The target was a Knr4/Smi1-like domain-containing protein from Bacillales.

Target sequence: MNVNWIMSKPLRDEKEVSRFENMLGIVLPEDYKVCVDYNNAGRPRPNVFDTAHRKELVAKALLSFDQSHVENIWTTYENLKNQLPKLIVPFMSDQFGNYICFDYRTSNEITVVLWDHELSHQNITEGIIYIANSFSEFVEGLYELN

Starting antibody Fv: VH: QVQLQESGPGLVKPSETLSLTCTVSGFSDDFPVIHWVRQAPGKGLEWLGVILVLRKTLYNTPFTSRLTISVDTSKNQFSLKLSSVTAADTAVYYCARTNLGALDHWGQGTLVTVSS VL: EIVLTQSPDFQSVTPKEKVTITCRASQSVSNFLHWYQQKPDQSPKLLIKHATTLASGIPSRFSGSGSGTDFTLTINSLEAEDAATYYCQQSSEYKLTFGQGTKLEIK

Folding the sequences together gives this model.
Amino acid sequence: MNVNWIMSKPLRDEKEVSRFENMLGIVLPEDYKVCVDYNNAGRPRPNVFDTAHRKELVAKALLSFDQSHVENIWTTYENLKNQLPKLIVPFMSDQFGNYICFDYRTSNEITVVLWDHELSHQNITEGIIYIANSFSEFVEGLYELN
Amino acid sequence: QVQLQESGPGLVKPSETLSLTCTVSGFSDDFPVIHWVRQAPGKGLEWLGVILVLRKTLYNTPFTSRLTISVDTSKNQFSLKLSSVTAADTAVYYCARTNLGALDHWGQGTLVTVSS
Amino acid sequence: EIVLTQSPDFQSVTPKEKVTITCRASQSVSNFLHWYQQKPDQSPKLLIKHATTLASGIPSRFSGSGSGTDFTLTINSLEAEDAATYYCQQSSEYKLTFGQGTKLEIK
């Protein structure tokens, strides 16, 4: 099933993605960057995903690379940097006030995880919940409740 | 406390390979992003390259065929190799750590002279 | 490639006066512009990050302003220890680039 991205907000300056990469010293996944080129701040349809223990979670919106937008990656990273484990990078909000993130901690692969801020208060690593092996796998796994 | 220290031979013959090491301490839980920058005598600063998270390397365009940057995480050591050197490669070589795009910690630098 | 052009290249200055150094980028770097001080035989030292933010331990007489393409480093009351070469650097894109430098000397 192809995902339809709605309510996208155009990036005025496409260099913002590379500036974010440079700021963190990372390379973001190419499939994600291609998606952002067309669908900055977009909301996916369908938008439901699961983890091993939690079902029917809702992906809300890609964090915008435009600093003037309400849900932007710049402000989000700044607000969360002291709470996030190292090498965990938020890229999408969920419906419950948590974040879907890229996980750079393990080896050569960039996986997709859920960061649950309430669990992270108990143990910083307990707030990290696996979702998918890649951005594309995460998006292709989104489904619709009927 | 973050510390960076460059080391390597001070004299290299033309056509040989310049090889430097940057030893990094004070980052027990971090993966530092280390840049290499050089400065020819009496000249400005020239960015050479960087090794990023997941060991992705980026090099300044004139150096792409001659430069190799690497890391040995077991020793907290970053290495620079520049092949086929000439007198134009005589410079002070620095390693520096980036924090959110700014180079906030620099090594003391090591002078490398390329001479017969 | 983003070229950074500083002005002036050299300035002889009197203690306690205000000094202004400019950096112009060939394309917008947003606020991803940083300033460094380098004294003779020393490593560069970060002064200002992200155009306006004073780095830790830097005296308040230093300030930065600007965004986009035009940036200014200001020293409000010059002290003798401020004799150095000053560089701007952009992190808007790789290749990272530096300005050519501005040398300040005390009269």

All the structures and binding effects here were predicted by computation, and none was measured.

The first variant was VL S92N, in CDR-L3, with residues numbered sequentially along each chain. The serine lay against the target's Arg19 and hydrogen-bonded to it. If this change went ahead, the prediction said, the starting design would be by far the better binder. The variant could not be placed reliably on the target, so there were no new contacts to inspect. Perhaps the larger amide fitted poorly where a small hydroxyl had met the arginine. The serine stayed.

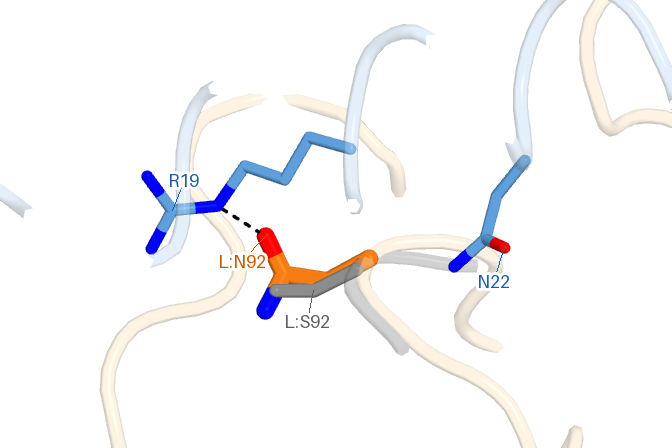
VL S92N, with the old side chain in gray, the new one in orange, and the target's Arg19 and Asn22 in blue. Here and below, any dashes link polar atoms that lie close in one sampled model; the discussion ignores those that don't recur across predictions.

Next came VH V53L, in CDR-H2. The valine made a backbone-to-backbone hydrogen bond with the target's Gly25 and nestled among its Ile26, Leu87 and Tyr104. The prediction for V53L: a far worse binder than the starting design. Leucine reached the same hydrophobic side chains, but the hydrogen bond disappeared, and neighboring VH Leu54 lost touch with the target's Tyr104. The longer side chain probably held the loop too far out for the backbones to pair.

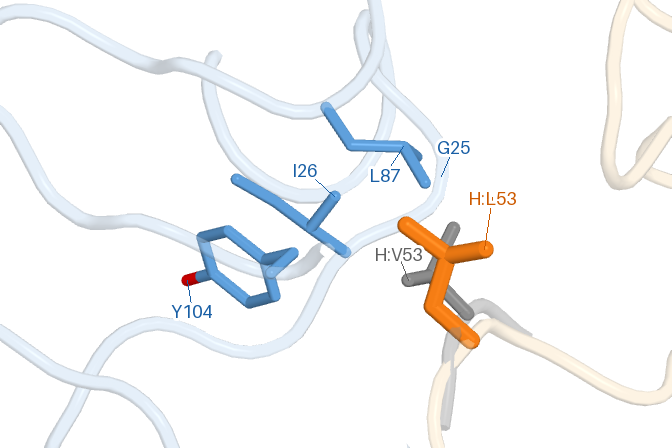
VH V53L with the target's Gly25, Ile26, Leu87 and Tyr104.

VL L96F changed a CDR-L3 leucine that had no lasting contact with the target. There was reason to expect that it made binding stronger than in the starting design. Phenylalanine made no lasting contact either. Elsewhere, VH Leu54 gained contact with the target's Ser107, while VL Ser91 lost a backbone hydrogen bond to the target's Asn22. That exchange did not clearly explain the gain, though the ring may have adjusted how VH and VL sat together. This became the best design so far.

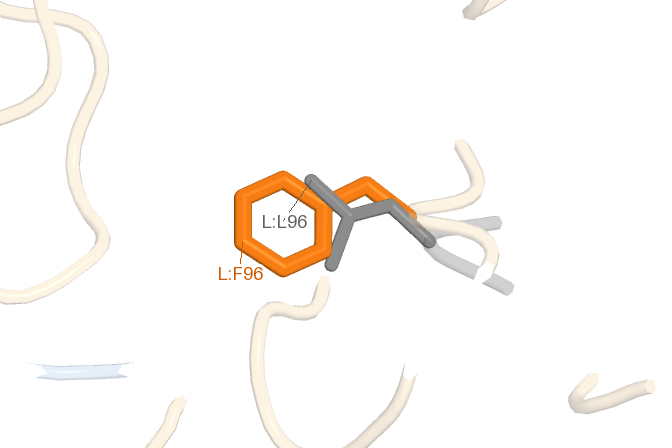
VL L96F, with no target residue near enough to be shown.

On that background, VH L54V shortened a CDR-H2 leucine that rested against the target's Tyr104, Ser107 and Ile110. Predicted binding by the L54V variant trailed that of the best design so far. Valine kept only the contact with Tyr104. It was still hydrophobic, but apparently lacked the reach to cover the rest of this target loop.

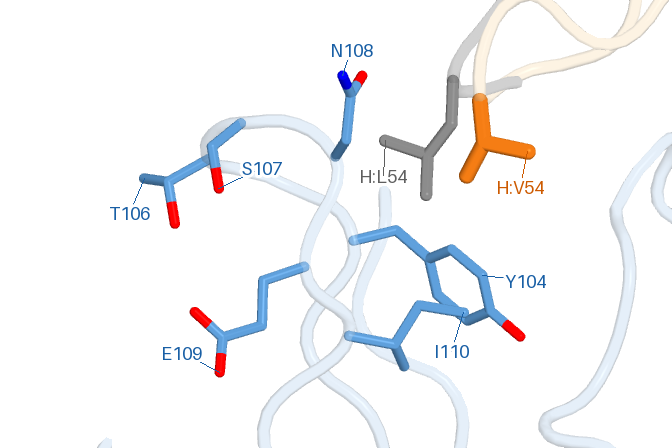
VH L54V beside the target loop carrying Tyr104, Ser107 and Ile110.

VH L54Y put a tyrosine in place of that same leucine, the one spanning the target's Tyr104, Ser107 and Ile110. This variant's modelled binding fell far short of that of the best design so far. No dependable model of the complex emerged, so the reason was uncertain. A long, rigid ring with a polar tip may have been more than the patch could accommodate. Leucine was retained.

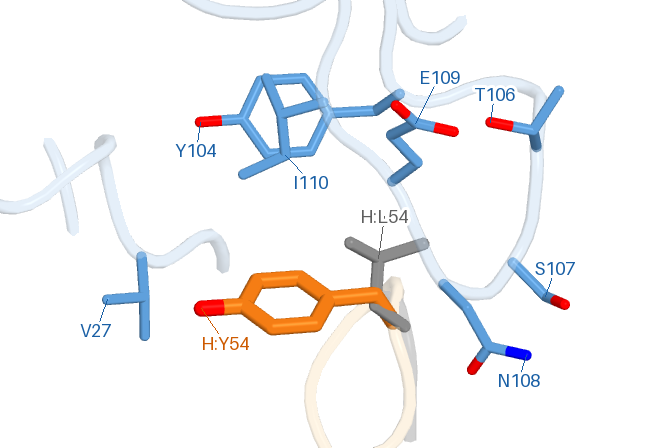
VH L54Y with target residues including Val27, Tyr104, Ser107 and Ile110.

Over in CDR-L1, VL V29A trimmed a valine that only grazed the target's Arg19. If V29A went ahead, it was expected to roughly match the best design so far as a binder. Alanine grazed Arg19 too, which suggested that the valine's extra methyl groups did little for the interface. The change was not carried forward.

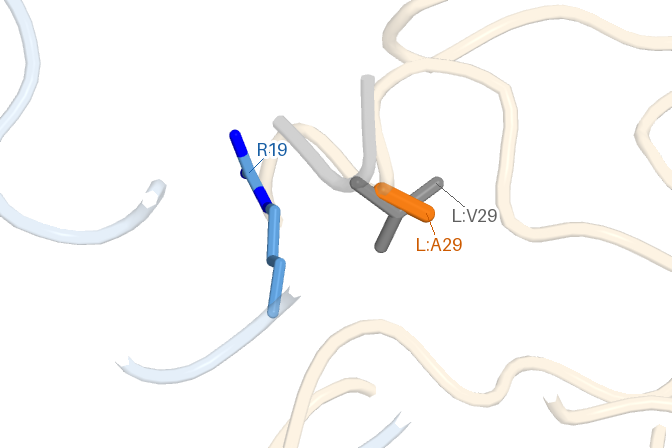
VL V29A near the target's Arg19.

VH T98Q lengthened a CDR-H3 threonine that had no consistent contact with the target. The computed result for T98Q: a better binder than the best design so far. Glutamine hydrogen-bonded to the target's backbone at Asn22 and Met23, near the end of a helix. Backbone carbonyls at a helix's end often lack partners, and the longer side chain probably brought an amide to groups that threonine could not reach. The best design so far now carried VL L96F + VH T98Q.

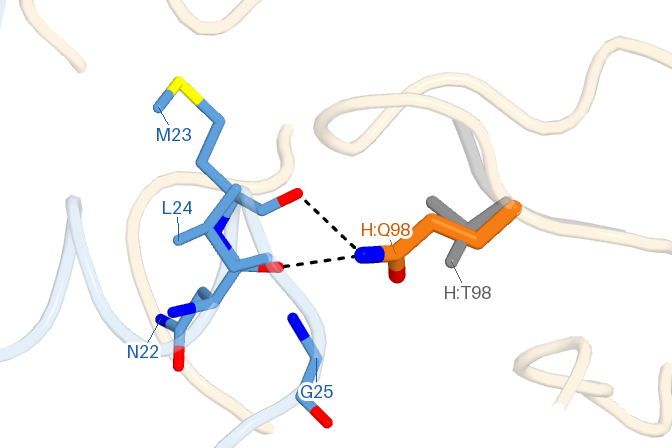
VH T98Q with the target's Asn22, Met23, Leu24 and Gly25.

VL V29S placed a small polar residue where the CDR-L1 valine brushed the target's Arg19. There was reason to expect binding neither stronger nor weaker than that of the best design so far. Serine stayed just as marginal to Arg19, and a contact appeared between VH Asp30 and the target's Lys86 without evident benefit. As with alanine, the side chain here seemed to matter little, and valine remained.

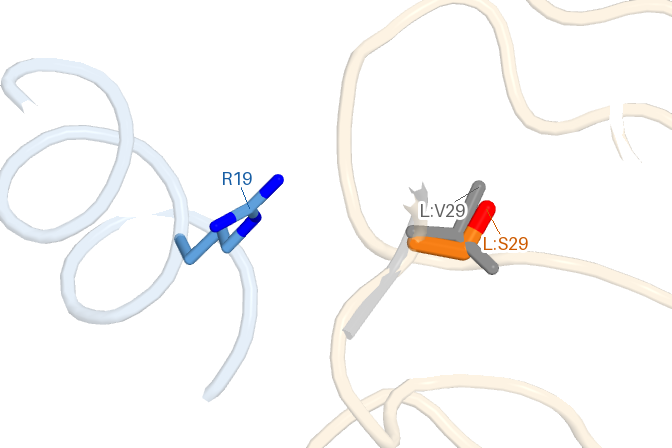
VL V29S alongside the target's Arg19.

VL S92D introduced a negative charge into CDR-L3. At this stage the serine hydrogen-bonded to the target's Arg19 and made a backbone hydrogen bond to its Asn22. Computed binding by the S92D variant lagged behind that of the best design so far. Aspartate kept the Asn22 bond, leaned on Arg19, and formed salt bridges with the target's Lys15 and Arg19. However, Arg19 lost its backbone hydrogen bond with VL Ser28 and its packing with VL Ser30. The charge may have drawn the arginine away from CDR-L1, costing more than the salt bridges returned.

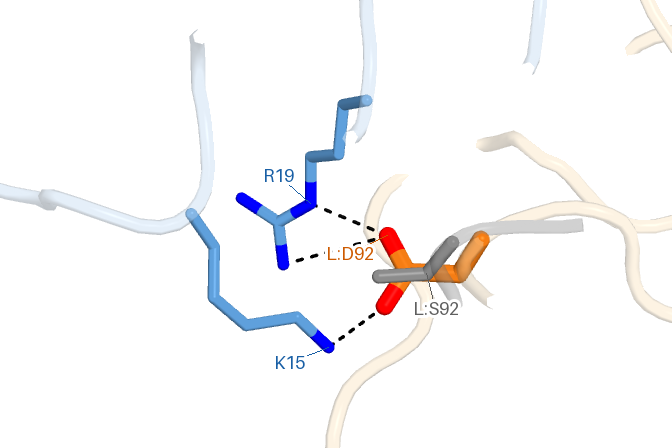
VL S92D with the target's Lys15 and Arg19.

Farther along CDR-L3, VL K95P replaced a lysine that made no persistent contact with the target. The K95P variant outperformed the best design so far in predicted binding. Proline made no persistent contact either, so the contacts offered no explanation. Because proline restricts the backbone, it may have steadied the loop in a useful shape. The change was kept, giving VL L96F + VH T98Q + VL K95P.

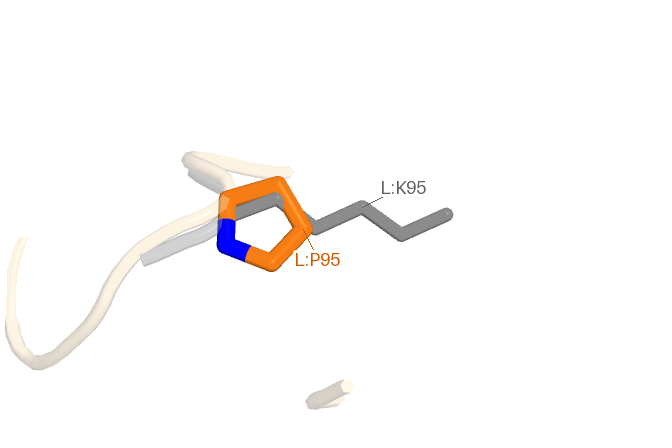
VL K95P, with no target residue close enough to appear.

VH L52Y enlarged a CDR-H2 leucine that lay over the target's Gly25. If L52Y went ahead, the best design so far was predicted to remain the better binder. Tyrosine still covered Gly25, and it added packing with the target's Ile26 and a hydrogen bond to its Asn22. VL Glu93 also gained a salt bridge to the target's Lys15. These additions did not explain the decline. Possibly, fitting the ring or stripping water from its hydroxyl carried a greater cost.

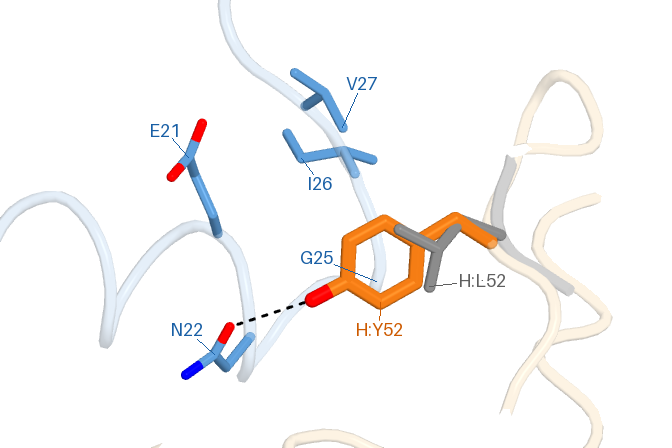
VH L52Y with target residues including Asn22, Gly25 and Ile26.

VL F96W enlarged the CDR-L3 phenylalanine introduced earlier, which by now just skimmed the target's Asn22. The prediction for F96W: essentially no change in binding from the best design so far. Tryptophan also skimmed Asn22, and the salt bridge between VL Glu93 and the target's Lys15 appeared here too. Either aromatic ring could plausibly play the same supporting role. Phenylalanine stayed.

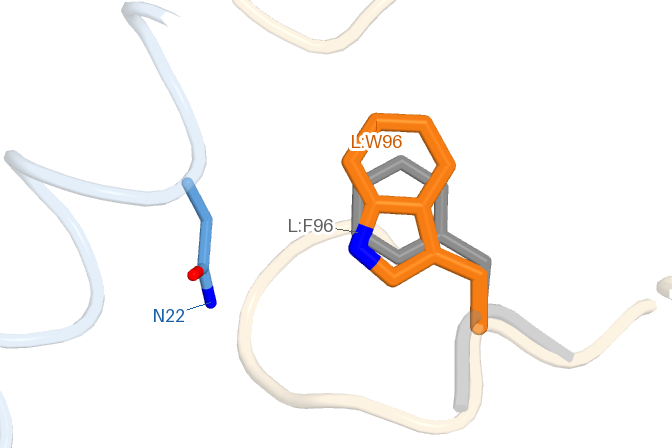
VL F96W near the target's Asn22.

VL F32Y added a hydroxyl to a CDR-L1 phenylalanine that sat against the target's Arg19, Met23 and Trp74. There was reason to expect that this made binding weaker than in the best design so far. Tyrosine kept Arg19 and Trp74 but lost Met23, and VL Ser30 no longer touched Arg19. The polar hydroxyl probably suited this largely nonpolar surface poorly and shifted the ring.

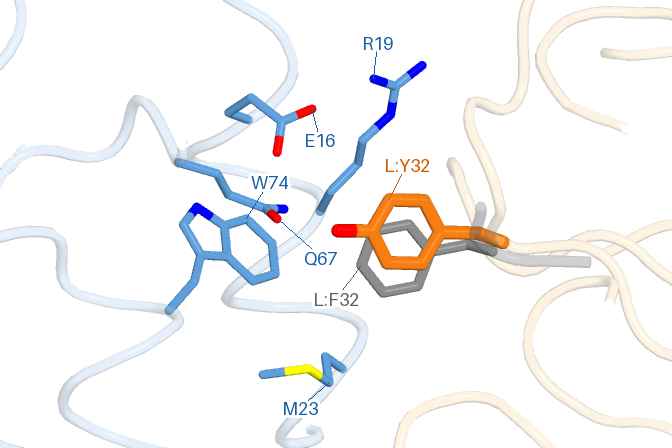
VL F32Y among target residues including Arg19, Met23 and Trp74.

VL F32V exchanged the same ring, with its contacts to the target's Arg19, Met23 and Trp74, for a small branched side chain. Modelled binding by the F32V variant trailed that of the best design so far. Valine reached only Arg19. VL Ser91 and Phe96 picked up contacts with the target's Asn22, while VH Leu54 lost the target's Ser107. Together with the tyrosine result, this suggested that the site needed both the breadth and the nonpolar edge of phenylalanine.

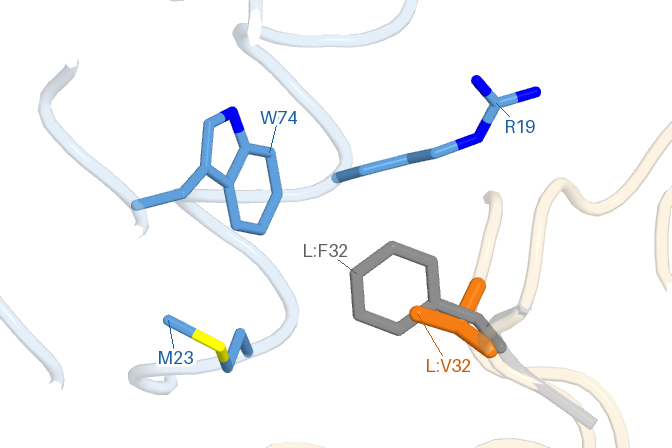
VL F32V with the target's Arg19, Met23 and Trp74.

VL S92Q put a long, neutral amide in place of the CDR-L3 serine that hydrogen-bonded to the target's Arg19 and Asn22. In predicted binding, the S92Q variant underperformed the best design so far. Glutamine preserved those bonds and pressed against Arg19, and VH Leu54 gained contact with the target's Asn108. But as with aspartate, the backbone hydrogen bond between VL Ser28 and Arg19 was lost. Every replacement tried here was larger than serine, so crowding around the arginine was a plausible common cause.

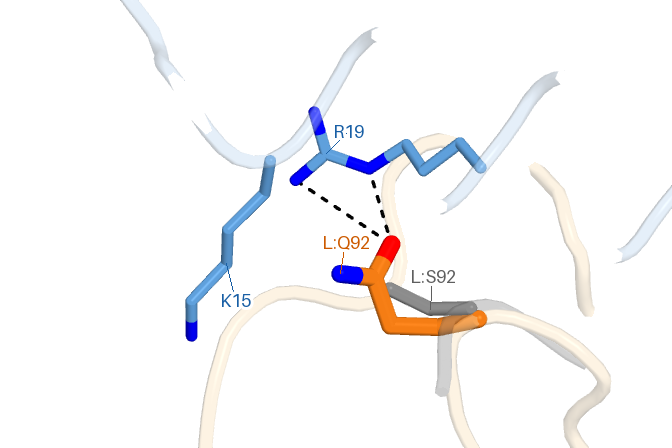
VL S92Q beside the target's Lys15 and Arg19.

VL S28W changed that very CDR-L1 serine, whose link to the target was its backbone hydrogen bond to Arg19. If S28W went ahead, the best design so far was expected to be about equalled as a binder. Tryptophan kept the bond, presumably because a backbone interaction depended little on the side chain. VL Glu93 gained a salt bridge to the target's Lys15, while VL Ser30 lost contact with Arg19. The change was not adopted.

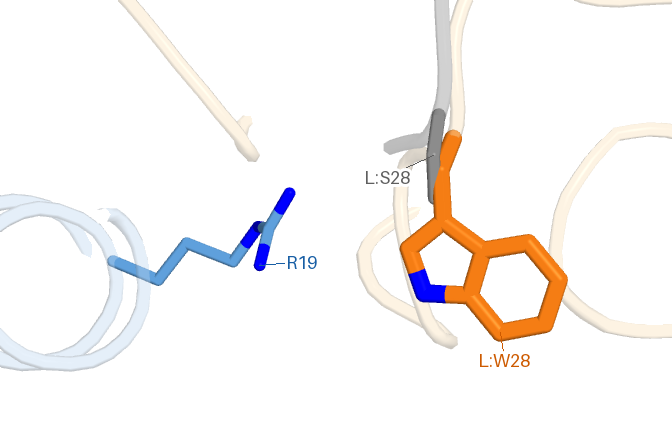
VL S28W with the target's Arg19.

VH P32K replaced a CDR-H1 proline that had no sustained contact with the target. The computed result for P32K: binding about level with the best design so far. Lysine found no regular partner either, although VH Asp29 came to rest against the target's Lys86. The position probably lay too far from the target for this change to matter, and proline was kept.

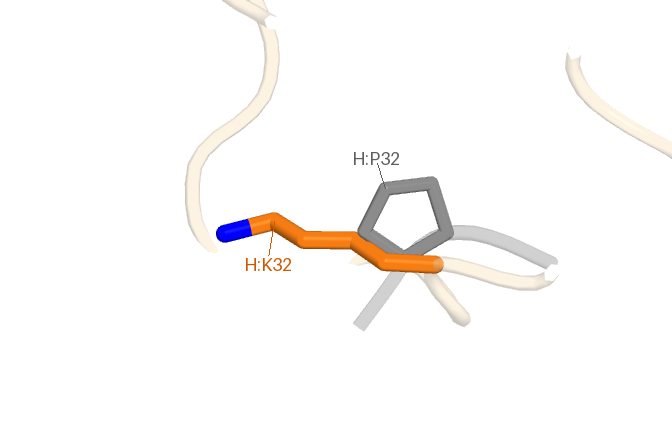
VH P32K, with no target residue near enough to be drawn.

The best design overall was VL L96F + VH T98Q + VL K95P, which was predicted to bind far better than the starting design.

Its sequence: VH: QVQLQESGPGLVKPSETLSLTCTVSGFSDDFPVIHWVRQAPGKGLEWLGVILVLRKTLYNTPFTSRLTISVDTSKNQFSLKLSSVTAADTAVYYCARQNLGALDHWGQGTLVTVSS VL: EIVLTQSPDFQSVTPKEKVTITCRASQSVSNFLHWYQQKPDQSPKLLIKHATTLASGIPSRFSGSGSGTDFTLTINSLEAEDAATYYCQQSSEYPFTFGQGTKLEIK

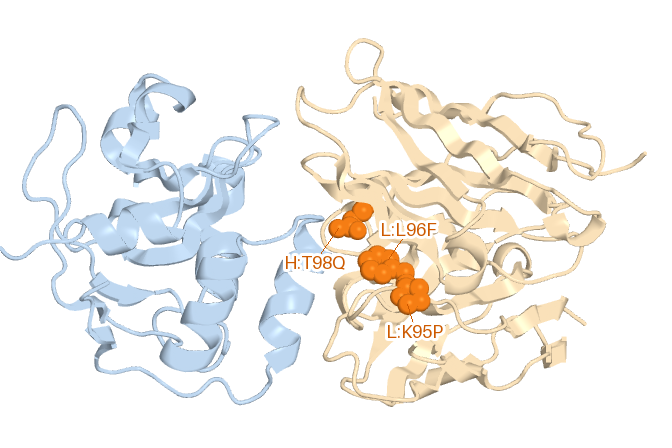
The whole final complex, with the target in pale blue, the binder in pale orange, and the side chains of VL L96F + VH T98Q + VL K95P as orange spheres.

So what did this target want from a binder? In VH, the predictions favored closely sized aliphatic residues: Leu52 over the target's Gly25, Val53 pairing with that glycine's backbone amid Ile26, Leu87 and Tyr104, and Leu54 spanning the target's Tyr104, Ser107 and Ile110. They also favored VH Gln98, long enough to hydrogen-bond to the target's backbone at Asn22 and Met23.

In VL, they favored the nonpolar ring of Phe32 against the target's Arg19, Met23 and Trp74, with little Ser92 and the backbone of VL residue 28 holding that arginine. VL Pro95 and an aromatic residue at VL 96 seemed to help indirectly, while VL 28, VL 29 and VH 32 tolerated the changes tried.

The predictions argued against extra bulk at VH 52 to 54 or VL 92, shorter side chains at VH 54 or VL 32, and a hydroxyl on the ring of VL Phe32. New salt bridges or packing were no guarantee of stronger predicted binding, particularly when an existing backbone hydrogen bond to the target's Arg19 was lost along the way.